# Side-chain changes in a minibinder against a putative DNA methylase

The target is a putative DNA methylase from the Terrabacteria group, and the sequence used may be one domain of it. The binding site is a mostly helical surface with adjoining loop and strand residues, where small and hydrophobic side chains lie among charged ones.

Target sequence: MTPAEAFLWQKLRGSRLGWFHFRRQQIIDGFIADFYCQAAGLVVELDGAVHDERKGYDAERDAIIAAHGLRILRFPNSRIESEVGTVLAEILAAAREATADP

Starting minibinder, 64 residues: QNFYRLALKLHRAGKRQGARLTEEDFAEILRIAIDDEGSPVPREELAEAMRAAREVIAADRAAQ

The two are predicted to dock like this:
């Protein structure tokens, strides 16, 4: 787990953000999602790791996740390190939108 | 520390994802972000940030 992943996990663990429960390192159809909230159908991915260098692989991964009805939010590691407040705002807003009842 | 600019950034971040964050959402995010930057959140600092958040929310409502 990268330092940025560890840092974000400290903000999400224990349902700290809007009572949404996130899991780490969730396996979805053979891919590992950095963070996953089942209630919101939301996957959060941190980019900037060396394992993300392949564009075709990312597109296939995103298609599989979308086929499961899940939404992906993707953030560069630098945003976690310098702007975690806005990252949390985006995650919370996306989770609320995904669970919103009109 | 410019809390108004912070509140604007959080508001815009929420809108990018299709939602308008409430005062309670702002308070929750600010506690998490400020608390983790150091020590327990000072009551005065959180109050200043919340005043800024209310201003941002009010301005957004007026623009709609």
């Amino acid at each position: 787990m990268t330092p940025a992943e560890a840092f974000l996990w400290q903000k999400l663990r224990g349902s700290r953000l809007g009572w949404f429960h996130f899991r780490r390192q969730q396996i979805i159809d053979g891919f590992i999602a950095d963070f996953y909230c089942q209630a919101a159908g939301l996957v959060v991915e941190l980019d900037g790791a060396v394992h993300d260098e392949r564009k075709g692989y990312d597109a296939e991964r995103d298609a599989i996740i979308a086929a499961h009805g899940l939404r992906i939010l993707r953030f560069p590691n630098s945003r976690i390190e310098s702007e975690v407040g806005t990252v949390l705002a985006e995650i919370l807003a996306a989770a609320r939108e995904a669970t919103a009842d009109p | 520390q410019n809390f108004y600019r912070l509140a604007l950034k959080l508001h815009r971040a929420g809108k990018r994802q299709g939602a308008r964050l409430t005062e309670e959402d702002f308070a929750e995010i600010l506690r998490i972000a400020i608390d983790d930057e150091g020590s327990p959140v000072p009551r005065e600092e959180l109050a200043e940030a919340m005043r800024a958040a209310r201003e941002v929310i009010a301005a957004d409502r007026a623009a709609q």

The binder meets the site with two helices and the loop between them. All structures and outcomes here are computed predictions, not laboratory measurements. Each design is compared with the reference, the best design up to that point.

## Leucine 21 to phenylalanine

Binder Leu21, in the loop, rests against target Ala89, Leu92 and Ala93 and is changed to phenylalanine. The predicted outcome is a decline in binding. The variant has no reliable pose, and the rigid aromatic ring may fit this patch less well than leucine.

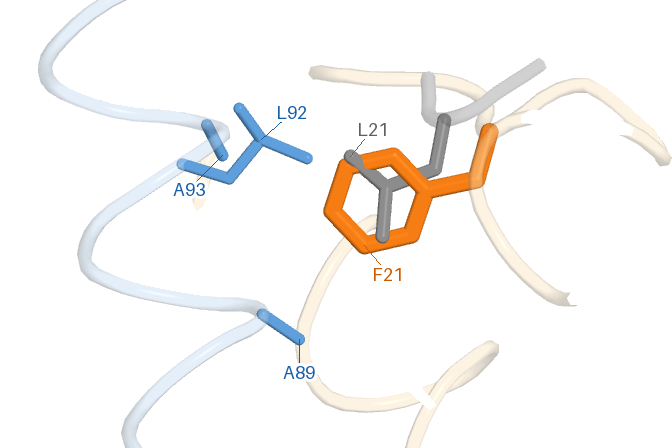
Leucine 21 to phenylalanine near target Ala89, Leu92 and Ala93, with the old side chain gray, the new one orange and target residues blue. The close-ups each come from a single predicted structure, whose polar contacts are dashed; a bond that most other predictions lack is treated as absent in the text.

## Leucine 21 to methionine

Once methionine replaces binder Leu21 against the same hydrophobic patch, the design becomes a weaker binder in the prediction. Its placement is uncertain. Methionine is nonpolar but unbranched and flexible, so hydrophobicity alone seems insufficient here.

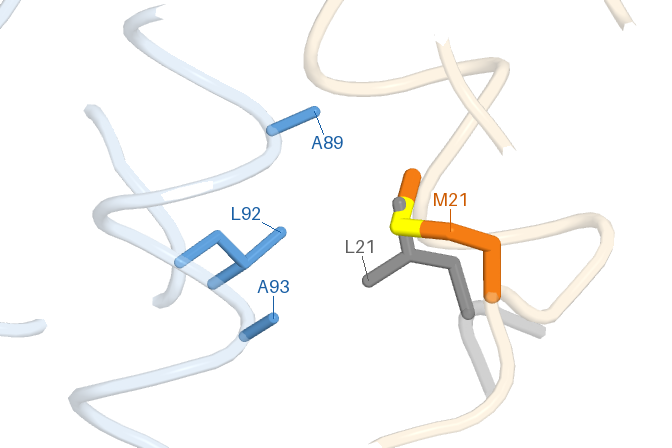
Leucine 21 to methionine, with target Ala89, Leu92 and Ala93.

## Alanine 13 to arginine

Binder Ala13, in helix 1, lies against target Thr86. If it becomes arginine, the binder is expected to bind far worse. No dependable complex emerges, perhaps because a long, charged side chain cannot fit where a methyl group sits.

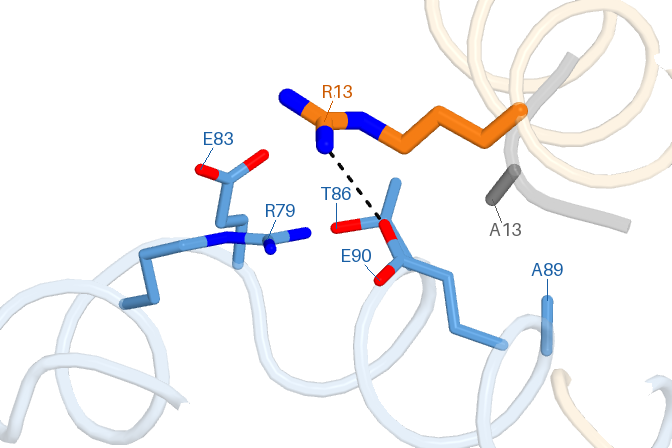
Alanine 13 to arginine, with target Arg79, Glu83, Thr86, Ala89 and Glu90.

## Lysine 9 to arginine

Binder Lys9, in helix 1, only grazes target Thr86. Relative to the reference, arginine here seems to disfavor complex formation in the model. The pose is unresolved although the charge is retained, and the original contact does not explain why.

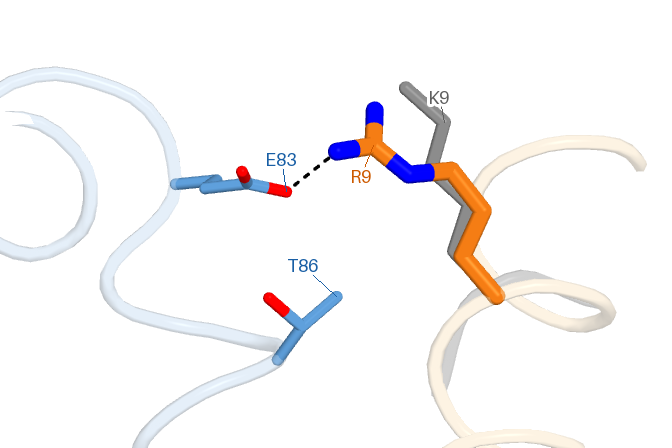
Lysine 9 to arginine, with target Glu83 and Thr86.

## Lysine 9 to methionine

Methionine in place of binder Lys9 removes the charge beside target Thr86. Modeling suggests that this loosens binding. Again there is no trustworthy pose, so lysine may matter in a way that its marginal contact does not reveal.

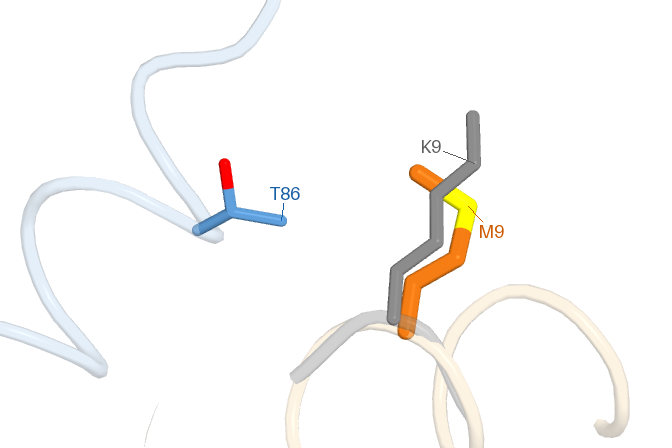
Lysine 9 to methionine, with target Thr86.

## Leucine 21 to valine

Valine replaces binder Leu21, which contacts target Ala89, Leu92 and Ala93. Predicted binding after the change is much weaker, with no settled pose. Valine may be too short to reach the patch. Together with phenylalanine and methionine, it points to a preference for leucine's particular length and shape.

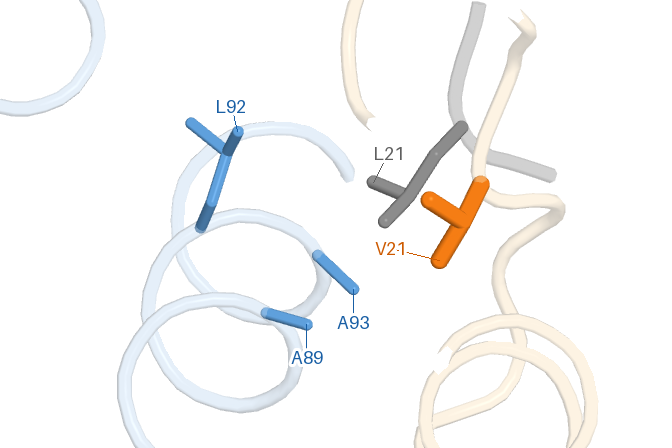
Leucine 21 to valine, with target Ala89, Leu92 and Ala93.

## Glutamate 37 to aspartate

Binder Glu37, in helix 2, has no consistent target contact and is shortened to aspartate. The computed outcome is essentially no change, and the reference stays. Asp37 also lacks a steady partner. Nearby, the backbones of binder Ile32 and Asp35 gain hydrogen bonds to target Lys11, and Asp35 pairs with target Arg16, without evident benefit.

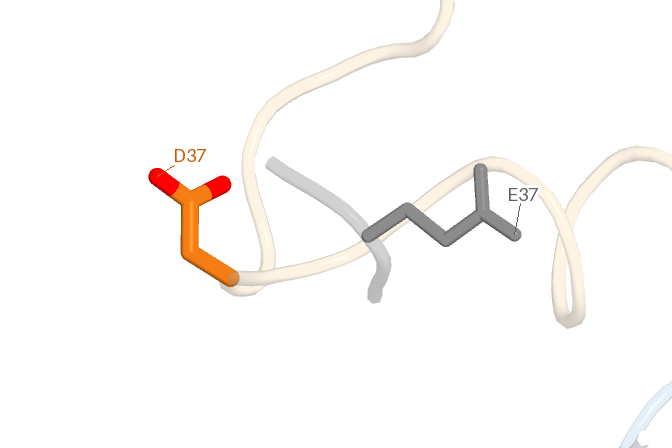
Glutamate 37 to aspartate, with the old binder laid onto the new pose and no target residue close enough to draw.

## Alanine 13 to glycine

Once glycine replaces binder Ala13, removing the methyl group that meets target Thr86, the design is predicted to be a far weaker binder. It cannot be placed reliably. Glycine probably gives up packing and destabilizes the helix, and the arginine result suggests that much more bulk is also unwelcome.

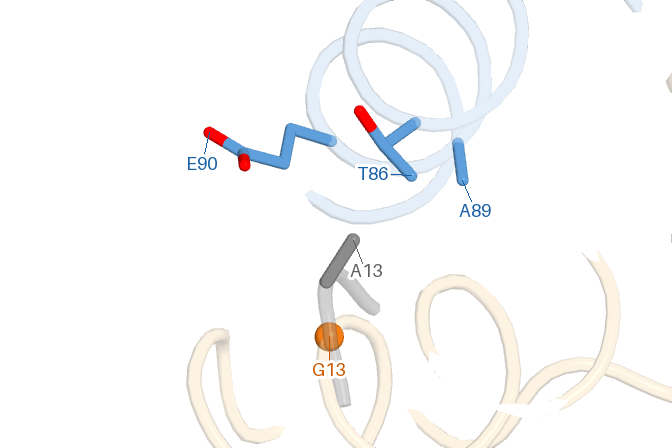
Alanine 13 to glycine, with target Thr86, Ala89 and Glu90.

## Arginine 16 to lysine

Binder Arg16, in helix 1, forms a salt bridge with target Glu90 but sits near the like charge of target Arg79. If it becomes lysine, the binder is expected to bind better, and this design becomes the reference. Lys16 has the same neighbors, while binder Asp35 gains a salt bridge to target Arg16. The unchanged local contacts leave the cause unclear.

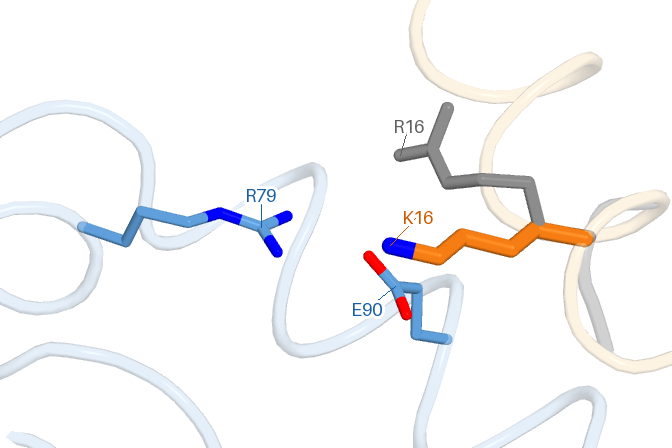
Binder arginine 16 to lysine, with target Arg79 and Glu90.

## Aspartate 25 to glutamine

Binder Asp25, in helix 2, lies against target Leu92 and Arg96 and forms a salt bridge with the latter. Relative to the reference, glutamine is predicted to strongly disfavor complex formation. No clear pose results. Losing the charge, lengthening the side chain or both could be responsible.

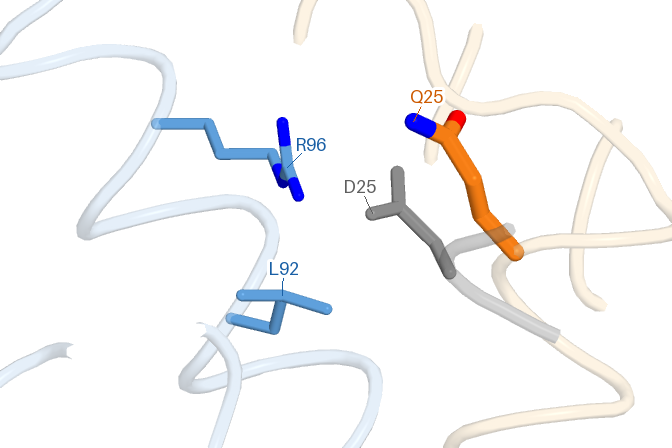
Aspartate 25 to glutamine, with target Leu92 and Arg96.

## Aspartate 25 to glutamate

Glutamate in place of binder Asp25 keeps the charge that pairs with target Arg96 and adds a methylene group. Modeling suggests that this greatly loosens binding, and the pose is uncertain. Since both longer side chains fare poorly, aspartate's short reach probably matters.

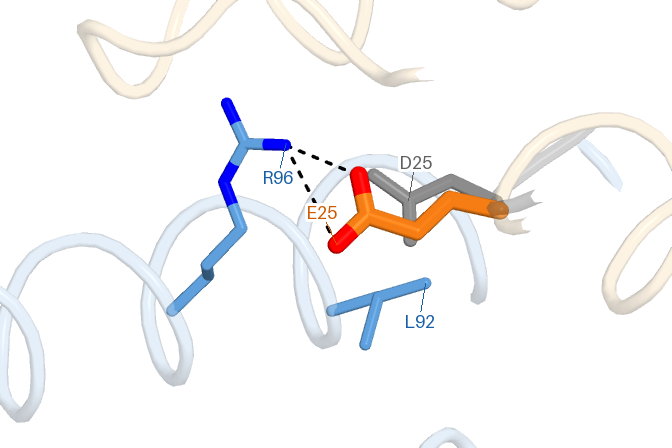
Aspartate 25 to glutamate, with target Leu92 and Arg96.

## Glutamine 17 to isoleucine

Binder Gln17, in helix 1, hydrogen-bonds to target Arg71 and Glu90 and nestles against Glu90, Ala93 and Ala94. After a change to isoleucine, computed binding is much weaker. The complex is poorly defined, plausibly because a branched hydrocarbon cannot supply the amide's hydrogen bonds.

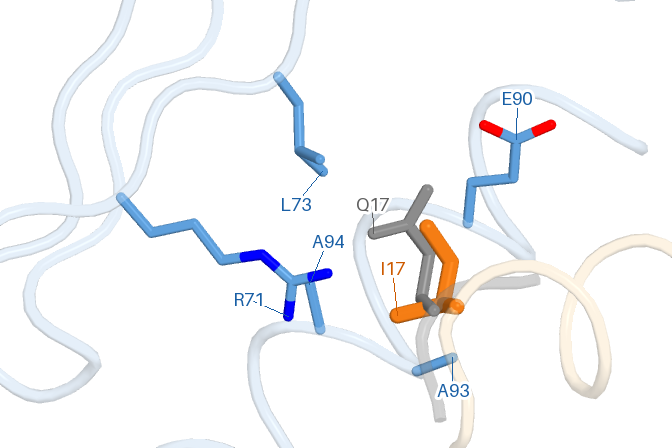
Glutamine 17 to isoleucine, with target Arg71, Leu73, Glu90, Ala93 and Ala94.

## Glutamate 28 to serine

Binder Glu28, in helix 2, hydrogen-bonds to the backbone of target Gly18 and is changed to serine. The predicted outcome is a large improvement, and the change is carried forward. Ser28 bonds to the backbones of both target Arg16 and Gly18. A small hydroxyl, able to donate and accept hydrogen bonds, likely suits this target loop better than a long carboxylate. Elsewhere, binder Asp36 takes over the salt bridge to target Arg16 from Asp35, and binder Asp25 loses its packing against target Arg96.

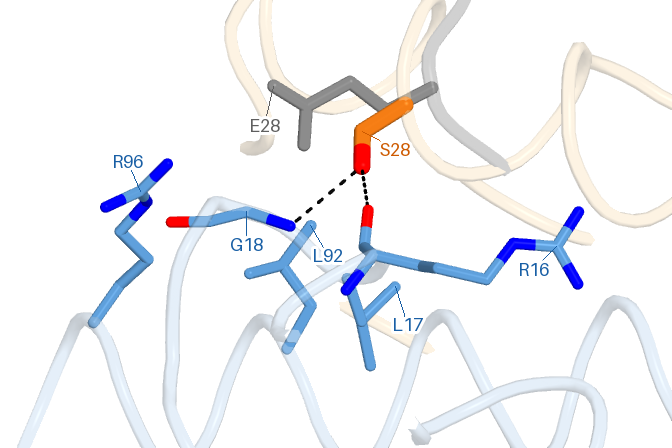
Glutamate 28 to serine, with target Arg16, Leu17, Gly18, Leu92 and Arg96.

## Lysine 16 to arginine, with Ser28

Binder Lys16 pairs with target Glu90 near target Arg79. Once arginine is restored, modeled binding is neither tighter nor weaker, so lysine stays. Arginine makes the same contacts, and lysine's earlier advantage is not apparent in this background.

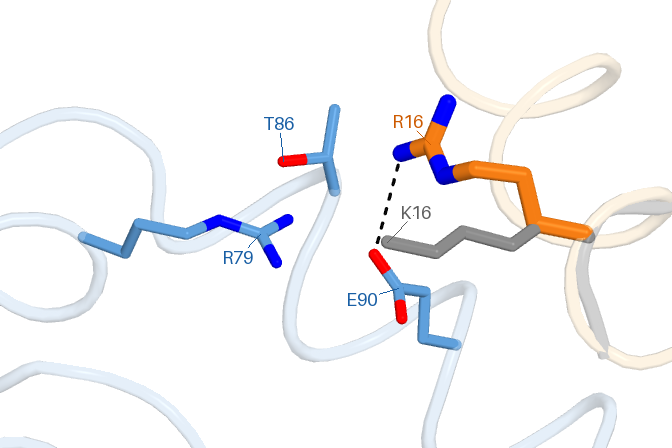
Binder lysine 16 to arginine, with target Arg79, Thr86 and Glu90.

## Leucine 10 to aspartate

Binder Leu10, in helix 1, covers target Gly85, Thr86 and Ala89. If it becomes aspartate, the binder is expected to bind far worse. No credible pose is found. The likely cost is trading hydrophobic packing for a charge that these target residues cannot balance.

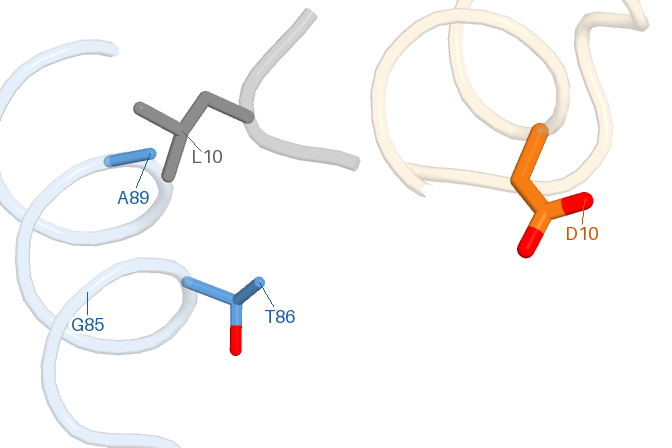
Leucine 10 to aspartate, with the variant laid onto the earlier design's pose beside target Gly85, Thr86 and Ala89.

## Aspartate 36 to threonine

Binder Asp36, in helix 2, leans on target Lys11 and forms salt bridges with it and target Arg16. Relative to the reference, threonine seems to disfavor the modeled complex. Thr36 makes no lasting target contact. Binder Asp35 picks up target Arg16, but this apparently does not make up for the lost charge pairing.

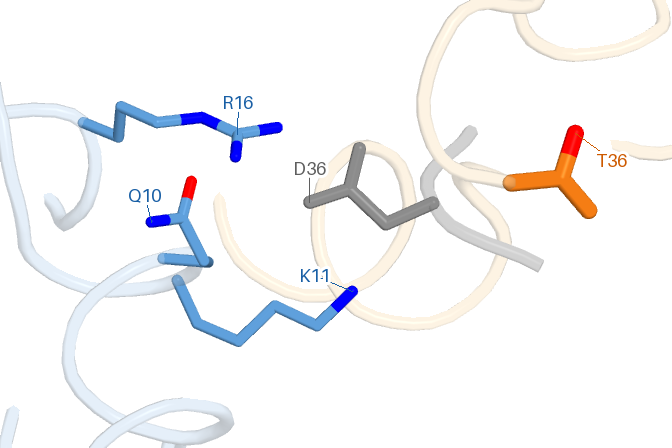
Aspartate 36 to threonine, with target Gln10, Lys11 and Arg16.

## Alanine 33 to leucine

Binder Ala33, in helix 2, makes no consistent contact with the target. The modeled complex suggests that leucine here tightens binding, and this design becomes the reference. Leu33 reaches target Gly85. Glycine has no side chain, so leucine probably fills space left open over the target helix.

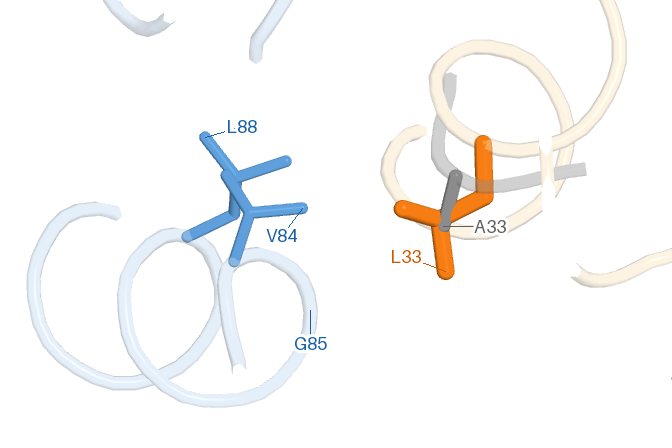
Alanine 33 to leucine, with target Val84, Gly85 and Leu88.

## Lysine 16 to arginine, with Ser28 and Leu33

Binder Lys16, still near target Arg79, now both packs and pairs with target Glu90. Predicted binding after a change to arginine is about the same, and lysine is retained. The salt bridge persists, while packing is lost at Glu90, between binder Gln17 and target Ala94, and between binder Leu21 and target Ala89. Either basic residue appears adequate here.

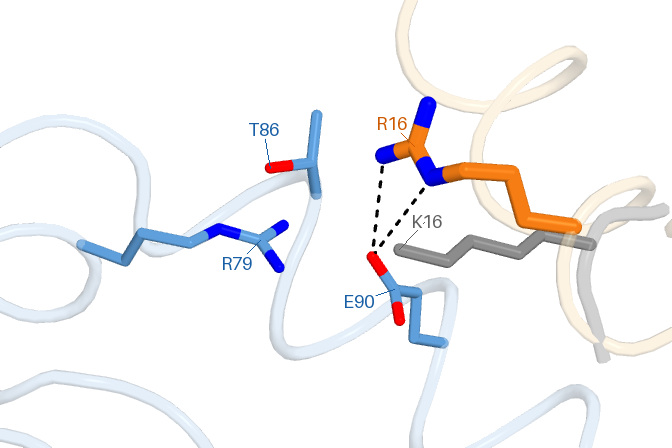
Binder lysine 16 to arginine, beside target Arg79, Thr86 and Glu90.

## Alanine 19 to valine

Binder Ala19, in the loop, touches target Ala93 and is changed to valine. The computed outcome is an improvement in binding, and the change is kept. Val19 retains Ala93 and extends to target Glu97, although binder Leu21 loses contact with target Ala89. The added methyl groups likely cover more of the target helix.

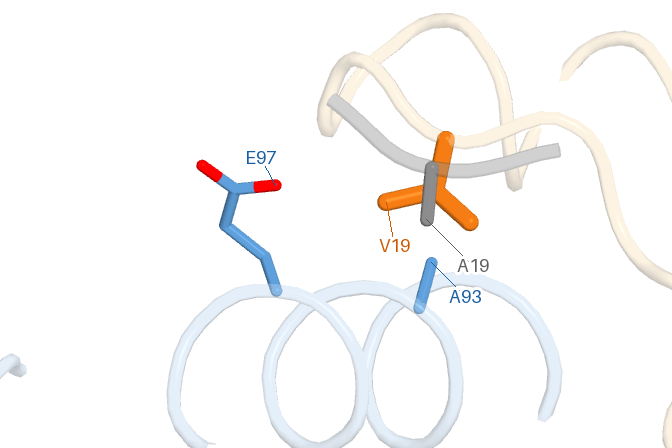
Alanine 19 to valine, with target Ala93 and Glu97.

## The combined changes

The best design overall carries arginine 16 to lysine, alanine 19 to valine, glutamate 28 to serine and alanine 33 to leucine. It is predicted to bind far better than the start, and its interface is modeled with confidence.

Final sequence: QNFYRLALKLHRAGKKQGVRLTEEDFASILRILIDDEGSPVPREELAEAMRAAREVIAADRAAQ

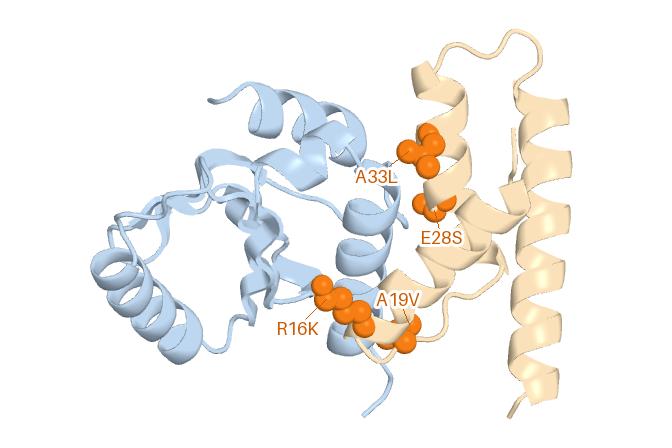
The whole final complex, with the target pale blue, the binder pale orange and side chains that differ from the start as orange spheres.

## What the target wants from a binder

The predictions favor closely fitted nonpolar side chains along the target helix that spans Gly85 to Glu97. Binder Leu10, Ala13, Val19, Leu21 and Leu33 supply these, alongside the unvaried Ile29 and Ile32, which both contact target Leu88. Added bulk is favored at binder positions 19 and 33, whereas alanine at 13 and leucine at 21 outrank every replacement tried.

Around this core, the predictions favor polar groups of suitable reach. Binder Gln17 offers an amide to target Arg71, and binder Ser28, the largest single gain, offers a small hydroxyl to the target backbone at Arg16 and Gly18. Binder Asp25 pairs with target Arg96, and binder Asp36 with target Lys11 and Arg16. A basic residue at binder position 16 pairs with target Glu90, with lysine matching or exceeding arginine.

The predictions argue against putting aspartate at binder position 10, making 17 nonpolar, lengthening 25 or removing the acid at 36. They also favor keeping binder Lys9, although its contacts do not show why.